A tyrosine stood at one edge of the site, offering a ring to lean on and a hydroxyl for hydrogen bonds. Beside it ran leucine-rich strands, and beyond them a helix carrying leucines and lysines. This was our target, a putative pre-16S rRNA nuclease from Aquificaceae.

The target sequence was: MKVLALDYGSKRIGLALGDTSLNIASPLGVFENREGVVEKIRNLISEYRVSLLIVGLPLTPRGQKGQRAKEVEEFVKKLRESLPEEIELLMWDERYTTKEAYWLLQDLPPTKRKKLKDSLSAYIILKEYLESL

The starting binder, a 79-residue miniprotein, was: QLSPEERVRRAIEFFRQGMRIIGNFDPDLVELQARINEGDPRLRRVFLKIAEALRSGKMEDPDAAFERVLEEVLREDSQ

Here is the predicted structure of the unmutated complex.
Amino acid sequence: MKVLALDYGSKRIGLALGDTSLNIASPLGVFENREGVVEKIRNLISEYRVSLLIVGLPLTPRGQKGQRAKEVEEFVKKLRESLPEEIELLMWDERYTTKEAYWLLQDLPPTKRKKLKDSLSAYIILKEYLESL
Amino acid sequence: QLSPEERVRRAIEFFRQGMRIIGNFDPDLVELQARINEGDPRLRRVFLKIAEALRSGKMEDPDAAFERVLEEVLREDSQ
Repeated sequence: MKVLALDYGSKRIGLALGDTSLNIASPLGVFENREGVVEKIRNLISEYRVSLLIVGLPLTPRGQKGQRAKEVEEFVKKLRESLPEEIELLMWDERYTTKEAYWLLQDLPPTKRKKLKDSLSAYIILKEYLESL
Repeated sequence: QLSPEERVRRAIEFFRQGMRIIGNFDPDLVELQARINEGDPRLRRVFLKIAEALRSGKMEDPDAAFERVLEEVLREDSQ
């Protein structure tokens, strides 16, 4: 089963792709969060034949929906409306994600760390999902 | 199940296809994939060599670079 994970941000959306049958996940970059981004994600889902879309949900430490979580839910509503029903959409609680994978970036120049961080954040969500199976 | 060689081939094809669909063969993302796979020396070596090929400035098609490097590494391991 092919899986796409999204790390939503107001400026950029981090992307990671995975395959449950191969037990692999890969950070694959970012889309700029501007007009047309929902169509780009729909096209990616279609071309890669994604069955499951996972979107990180940035709850507060106490489990409440702050402003960022509300923005994510509005974005997910737009995605749901544009996607076929057979594409499953899952929101993923980010409170318990480990940050150990970020050390993969620690020896990189600041500009490369910024560029790769959002995609790596999507990868962490996807890796955690794969581990839960 | 898949042989070790077949698993490497499928992993590389999976990653190449993802990068092709996104339309960005960024060598920094390829190098990140090598770092993610530090526990798999063959995959790590393939990804590092692909990142080097993409950075070289030669006018090689990125899809061809993936295929060429994969076959090179697999051939070396069979010797």

Every structure and outcome here came from computational prediction, and none from the bench. The binder's first helix lay against target L22, L28 and that tyrosine, Y48, while its second reached P27, L116, K112 and K115. Swaps always name binder residues, and each design was compared with the best so far, the parent sequence.

We began with M19I/V46L/D63E, a variant to drop, as it was predicted to bind far worse. Binder I19 only grazed target L28 and Y48, and the other swaps lay off the interface. Binder R7 lost its hydrogen bond to target L22, but the contacts hardly explained so large a fall.

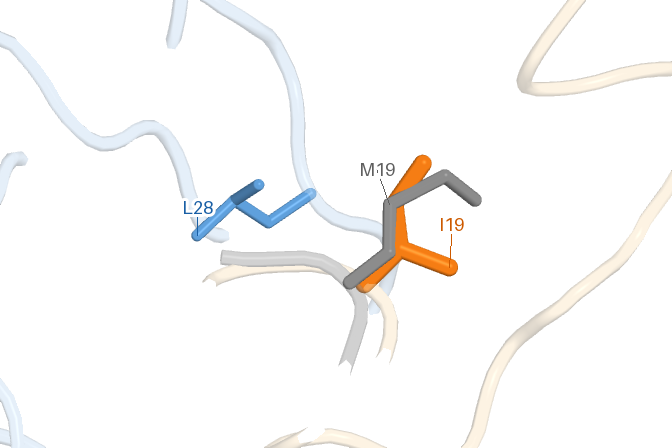
M19I near target L28, with the old side chain gray, the new one orange and target residues blue. These views use one predicted model apiece and draw its polar contacts as dashes; a bond that most other predictions lack is treated as absent in the text.

The binder bearing M19F/N37H was expected to stick less well than the parent sequence. Its F19 rested on target L28, which methionine had only brushed, and its H37 reached target I24. Binder F15 came off L28, however, so the new ring may merely have displaced an existing contact.

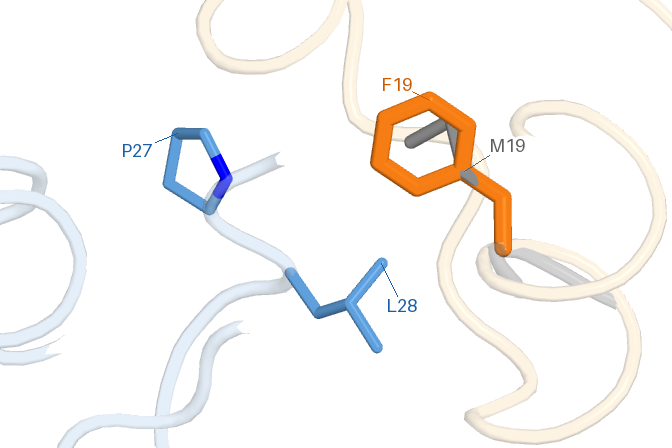
M19F with target P27 and L28.

Against the parent sequence, Q17E/L32Y came out far worse in the prediction. Binder E17 added a salt bridge to target K2. Binder Y32 hydrogen-bonded to the backbone of target L104 and reached L108 and L120, but abandoned P27. Perhaps that hydrophobic spot suited a compact leucine better.

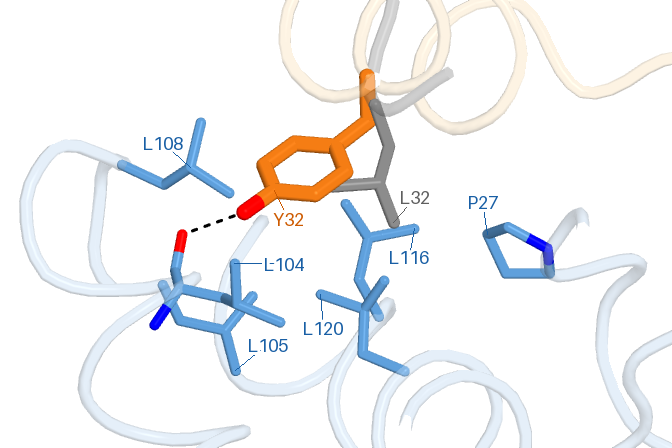
L32Y among target P27, L104, L108, L116 and L120.

The modelled binding of L29V/L32E/I36L fell far short of the parent sequence. Binder L36 kept its partners, but the shorter V29 scarcely reached target L28 and L116. Binder E32 left P27 and put a carboxylate against target L116 and L120, where shedding its water was probably costly.

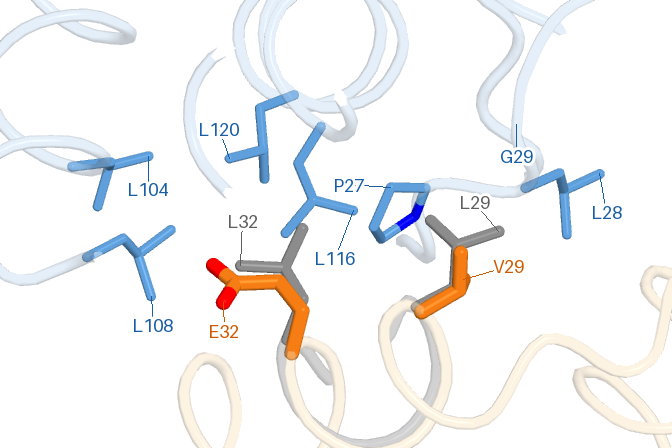
L32E and L29V with target P27, L28, L116 and L120.

The Q33N/S78A variant brought no predicted gain or loss. Binder N33 kept the hydrogen bond to target S26 and added one to the P27 backbone, while position 78 stayed clear of the target. An extra hydrogen bond need not pay, since it replaces bonds to water.

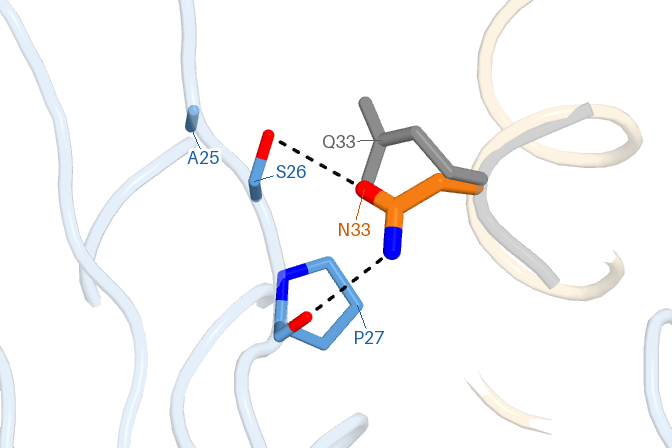
Q33N beside target A25, S26 and P27.

The binder bearing F14S/I21L/L29F was predicted to hold on better, and it became the parent sequence. Binder S14 gave up the phenyl ring's broad packing and hydrogen-bonded to target Y48 through both side chain and backbone. Binder L21 kept isoleucine's partners, and F29 added target K115 to L28, G29 and L116. Binder N24 also found the L28 backbone. No swap could claim the credit alone.

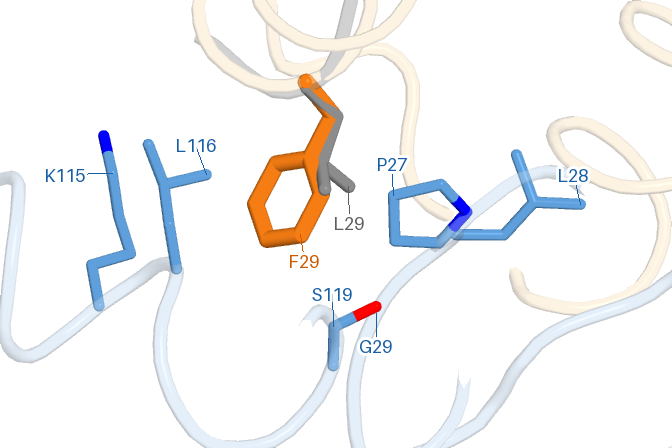
L29F with target L28, G29, K115 and L116.

Compared with this new parent sequence, A11G/I36V was computed to bind worse. Binder G11 lost alanine's packing on target I24, and glycine tends to loosen a helix. Binder V36 still met target P27 and Y123, but neighboring L32 slipped off target L104. Both swaps removed carbon, plausibly leaving a looser fit.

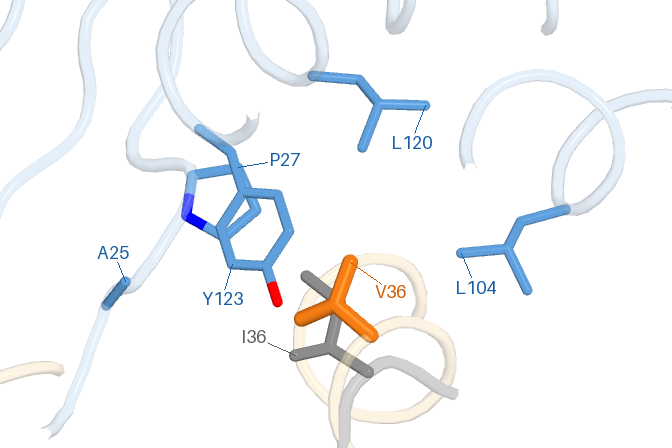
I36V with target P27, L104 and Y123.

In predicted binding, I22S/R35L/I36F trailed the parent sequence badly. Binder S22 retained target L28 but lost L15 and L44. Binder L35 could make neither arginine's salt bridge to target D107 nor its hydrogen bond to the L104 backbone. Binder F36 traded target P27 for L104 and L120. Any of these could have hurt.

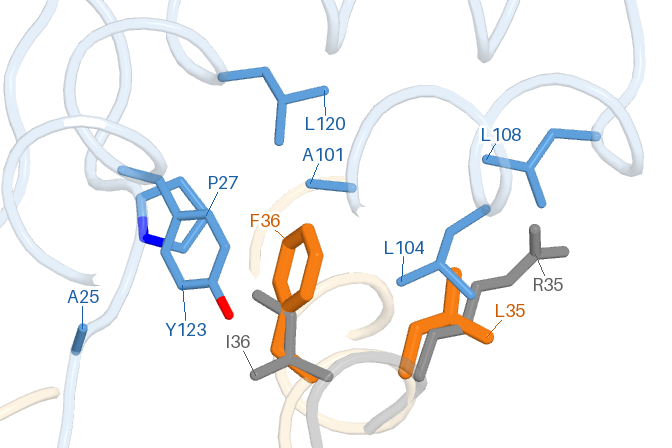
I36F and R35L with target P27, L104, L108, L120 and Y123.

The A11M/I22V variant was a draw in the prediction. Binder M11 extended from target I24 to L22, and V22 still covered target L15, L28 and L44. A slightly smaller hydrophobic residue seemed tolerable at 22, although the two swaps might have offset each other.

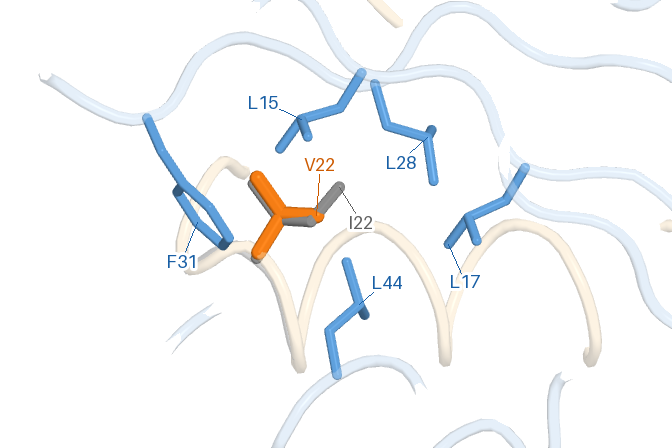
I22V among target L15, L28 and L44.

The binder bearing N24I/D26E/F29W was expected to grip far more weakly. Binder I24 had no amide for the hydrogen bond to the target L28 backbone. Binder E26 kept its salt bridge to target K115, but D28 lost its own. The larger W29 reached target P27 and S119 while leaving K115, possibly disturbing the nearby charge pairing.

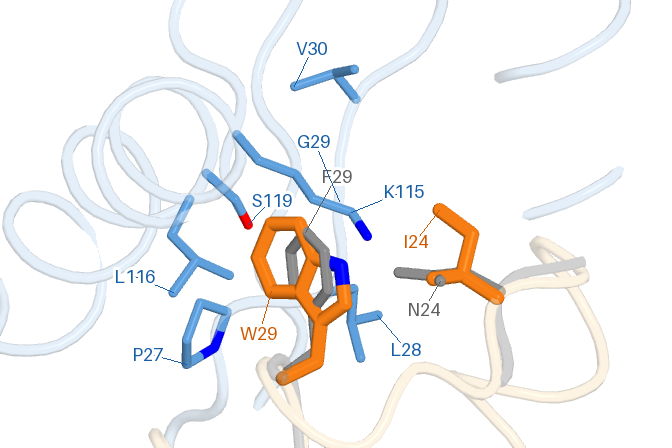
F29W and N24I with target P27, L28, G29, K115 and S119.

Set beside the parent sequence, R7Y/E60K was computed to be about equivalent. Binder Y7 preserved arginine's hydrogen bond to the target L22 backbone and laid its ring on L22 and I24. Position 60 made no lasting contact either way.

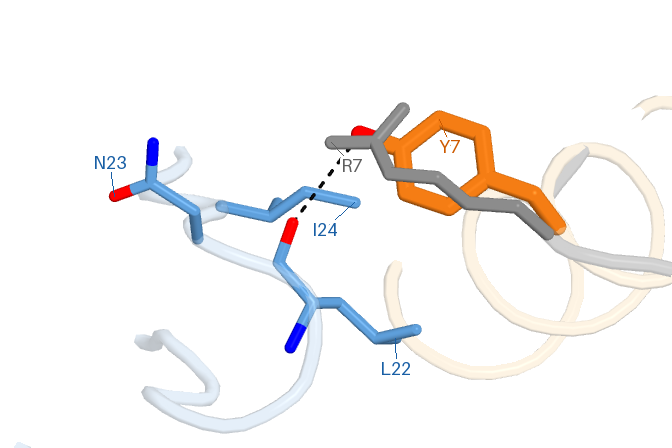
R7Y beside target L22, N23 and I24.

The modelled binding of R7Y/F15I outperformed the parent sequence, and both swaps were carried forward. Binder Y7 behaved as before, while I15 only skimmed target S26 and L28, where phenylalanine had packed. Binder M19 settled onto L28, and F29 reached target S119. Since R7Y had brought no gain alongside E60K, the smaller residue at 15 may have helped its neighbors seat themselves, though it was never tried alone.

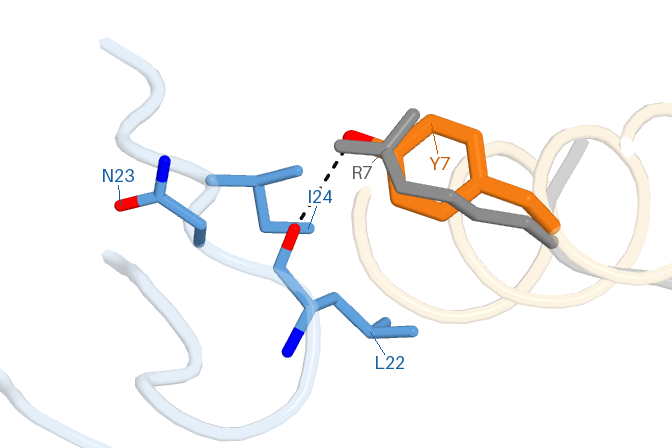
R7Y with target L22, N23 and I24.

The I22V/D26A/D28F variant was one to discard, with far weaker predicted binding. Binder V22 lost target L17, while A26 and F28 erased the salt bridges to target K112 and K115. Valine had been tolerated earlier, so the missing charges were the likelier cause.

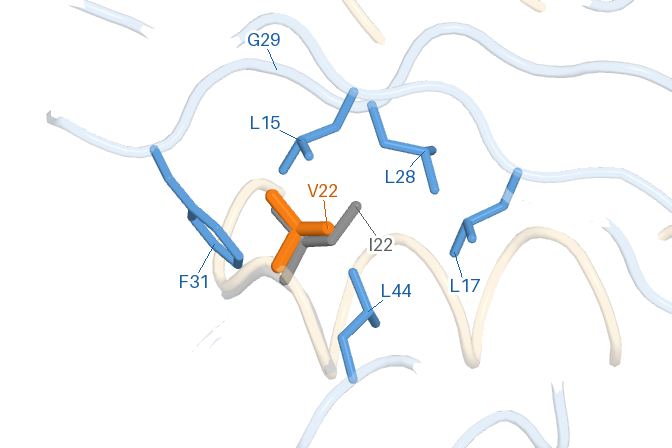
I22V with target L15, L17, L28 and L44.

The binder bearing I15V/L32H was predicted to stick far less well. Binder V15 remained at the fringe of the interface, while H32 left target P27 for L120 and kept L116. Once more, a more polar side chain seemed ill-suited among these leucines.

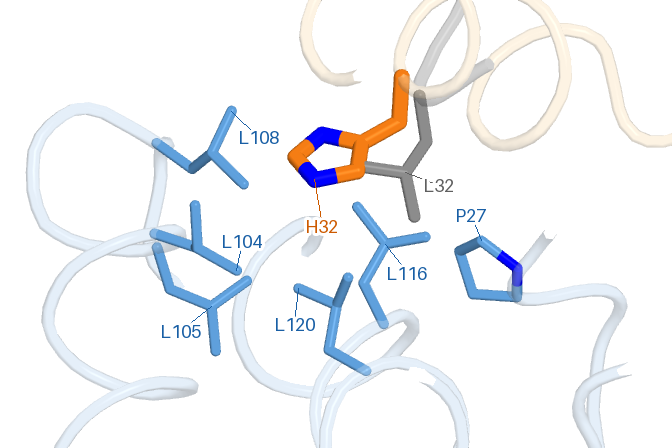
L32H with target P27, L116 and L120.

Relative to the parent sequence, A11L/G18W/D26E came out far worse in the prediction. Binder L11 packed on target I24, and E26 lost touch with target K115. Binder W18 spread over the strands and hydrogen-bonded to target Y48, but S14 lost its bonds to that tyrosine. The indole may have crowded a spot where glycine allowed close approach.

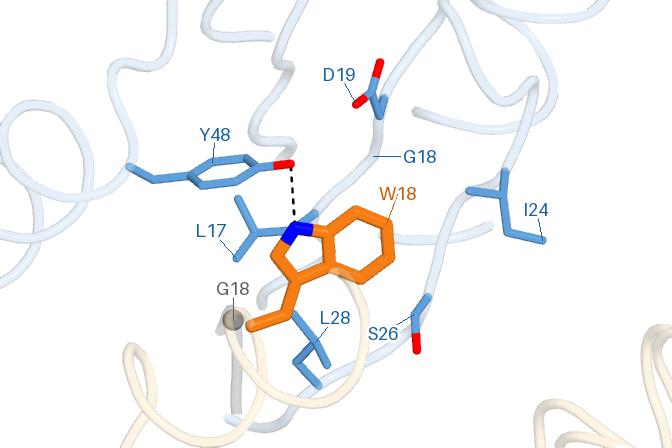
G18W among target L17, I24, S26, L28 and Y48.

The computed binding of D28Q/F29L/Q33E lagged far behind the parent sequence. Binder Q28 still touched target K112 but formed no salt bridges. Binder L29 gained target P27 while losing G29 and S119, and E33 bonded to target S26 in place of the P27 backbone. Neutralizing position 28 was again a suspect.

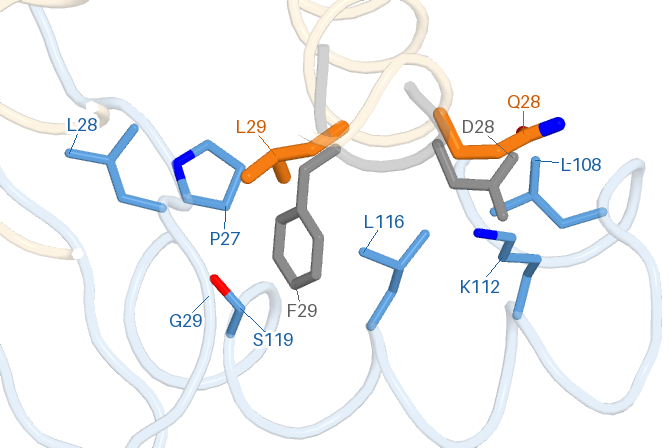
F29L and D28Q with target P27, G29, K112 and S119.

The S14Y/F29V/Q33N variant was a loss, predicted to bind worse. Binder Y14 exchanged the hydrogen bonds to target Y48 for one to D19 and packed on L22, where binder Y7 lost its hold. Binder V29 fell short of target L116 and S119. Binder N33 bonded to target S26 and P27, as in its earlier, neutral appearance, which pointed toward the other swaps.

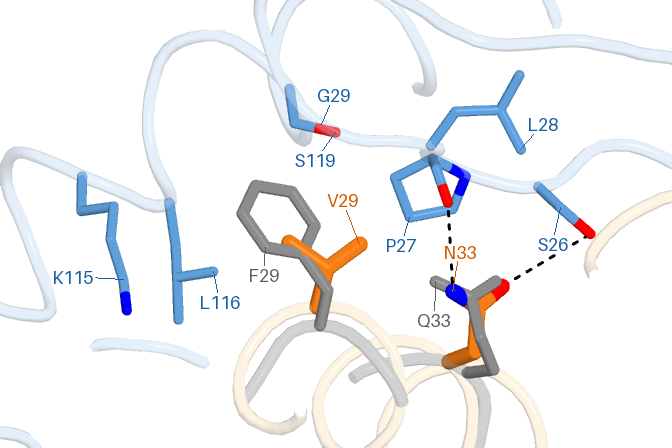
F29V and Q33N with target S26, P27, L116 and S119.

The binder bearing S14E/L32R was expected to bind far worse. No reliable placement on the target emerged, so there were no new contacts to read. Charges had replaced both the serine facing target Y48 and the leucine facing P27 and L116, and either might have been responsible.

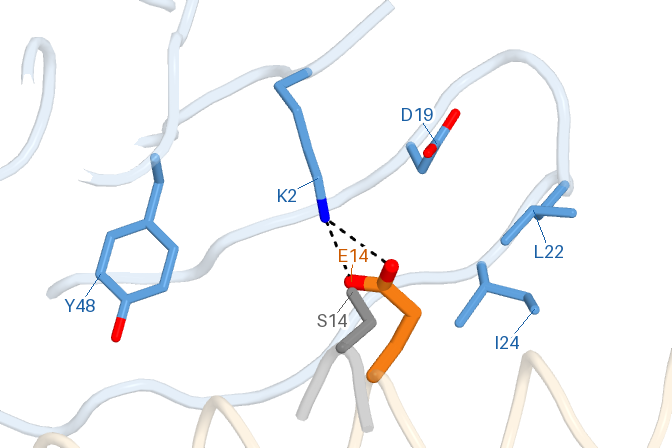
S14E with target K2, D19, L22, I24 and Y48.

The best design overall therefore carried R7Y/F14S/F15I/I21L/L29F. It was predicted to bind far better than the start, with a confidently modelled interface.

Its sequence was: QLSPEEYVRRAIESIRQGMRLIGNFDPDFVELQARINEGDPRLRRVFLKIAEALRSGKMEDPDAAFERVLEEVLREDSQ

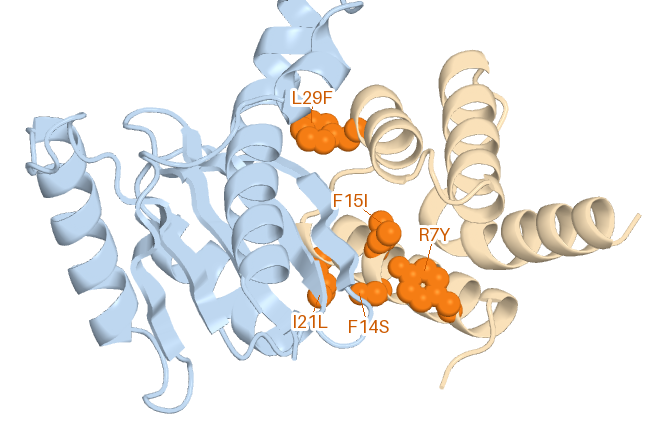
The final complex, with the target pale blue, the binder pale orange and side chains that differ from the start as orange spheres.

So what did this target want? Bearing in mind that swaps always came in groups, the predictions favored a hydrophobic center: binder I22 on target L15, L17, L28 and L44, F29 across L28, G29 and L116, L32 on P27 and L116, and I36 against Y123. Along the first helix, they favored a small hydrogen-bonding serine at 14 and leucine at 21 for target Y48, room at 15 and 18, and a tyrosine or arginine at 7 to reach the L22 backbone.

Around that center, they favored matched polar partners: binder D26 and D28 for target K112 and K115, R35 for D107, and amides at 24 and 33 for the strand backbone. They disfavored designs that put polar or charged residues at 32, removed the acid at 28, shrank 29 or introduced tryptophan at 18 or 29. Added contacts often came at the expense of existing ones, and were by themselves no sign of better predicted binding.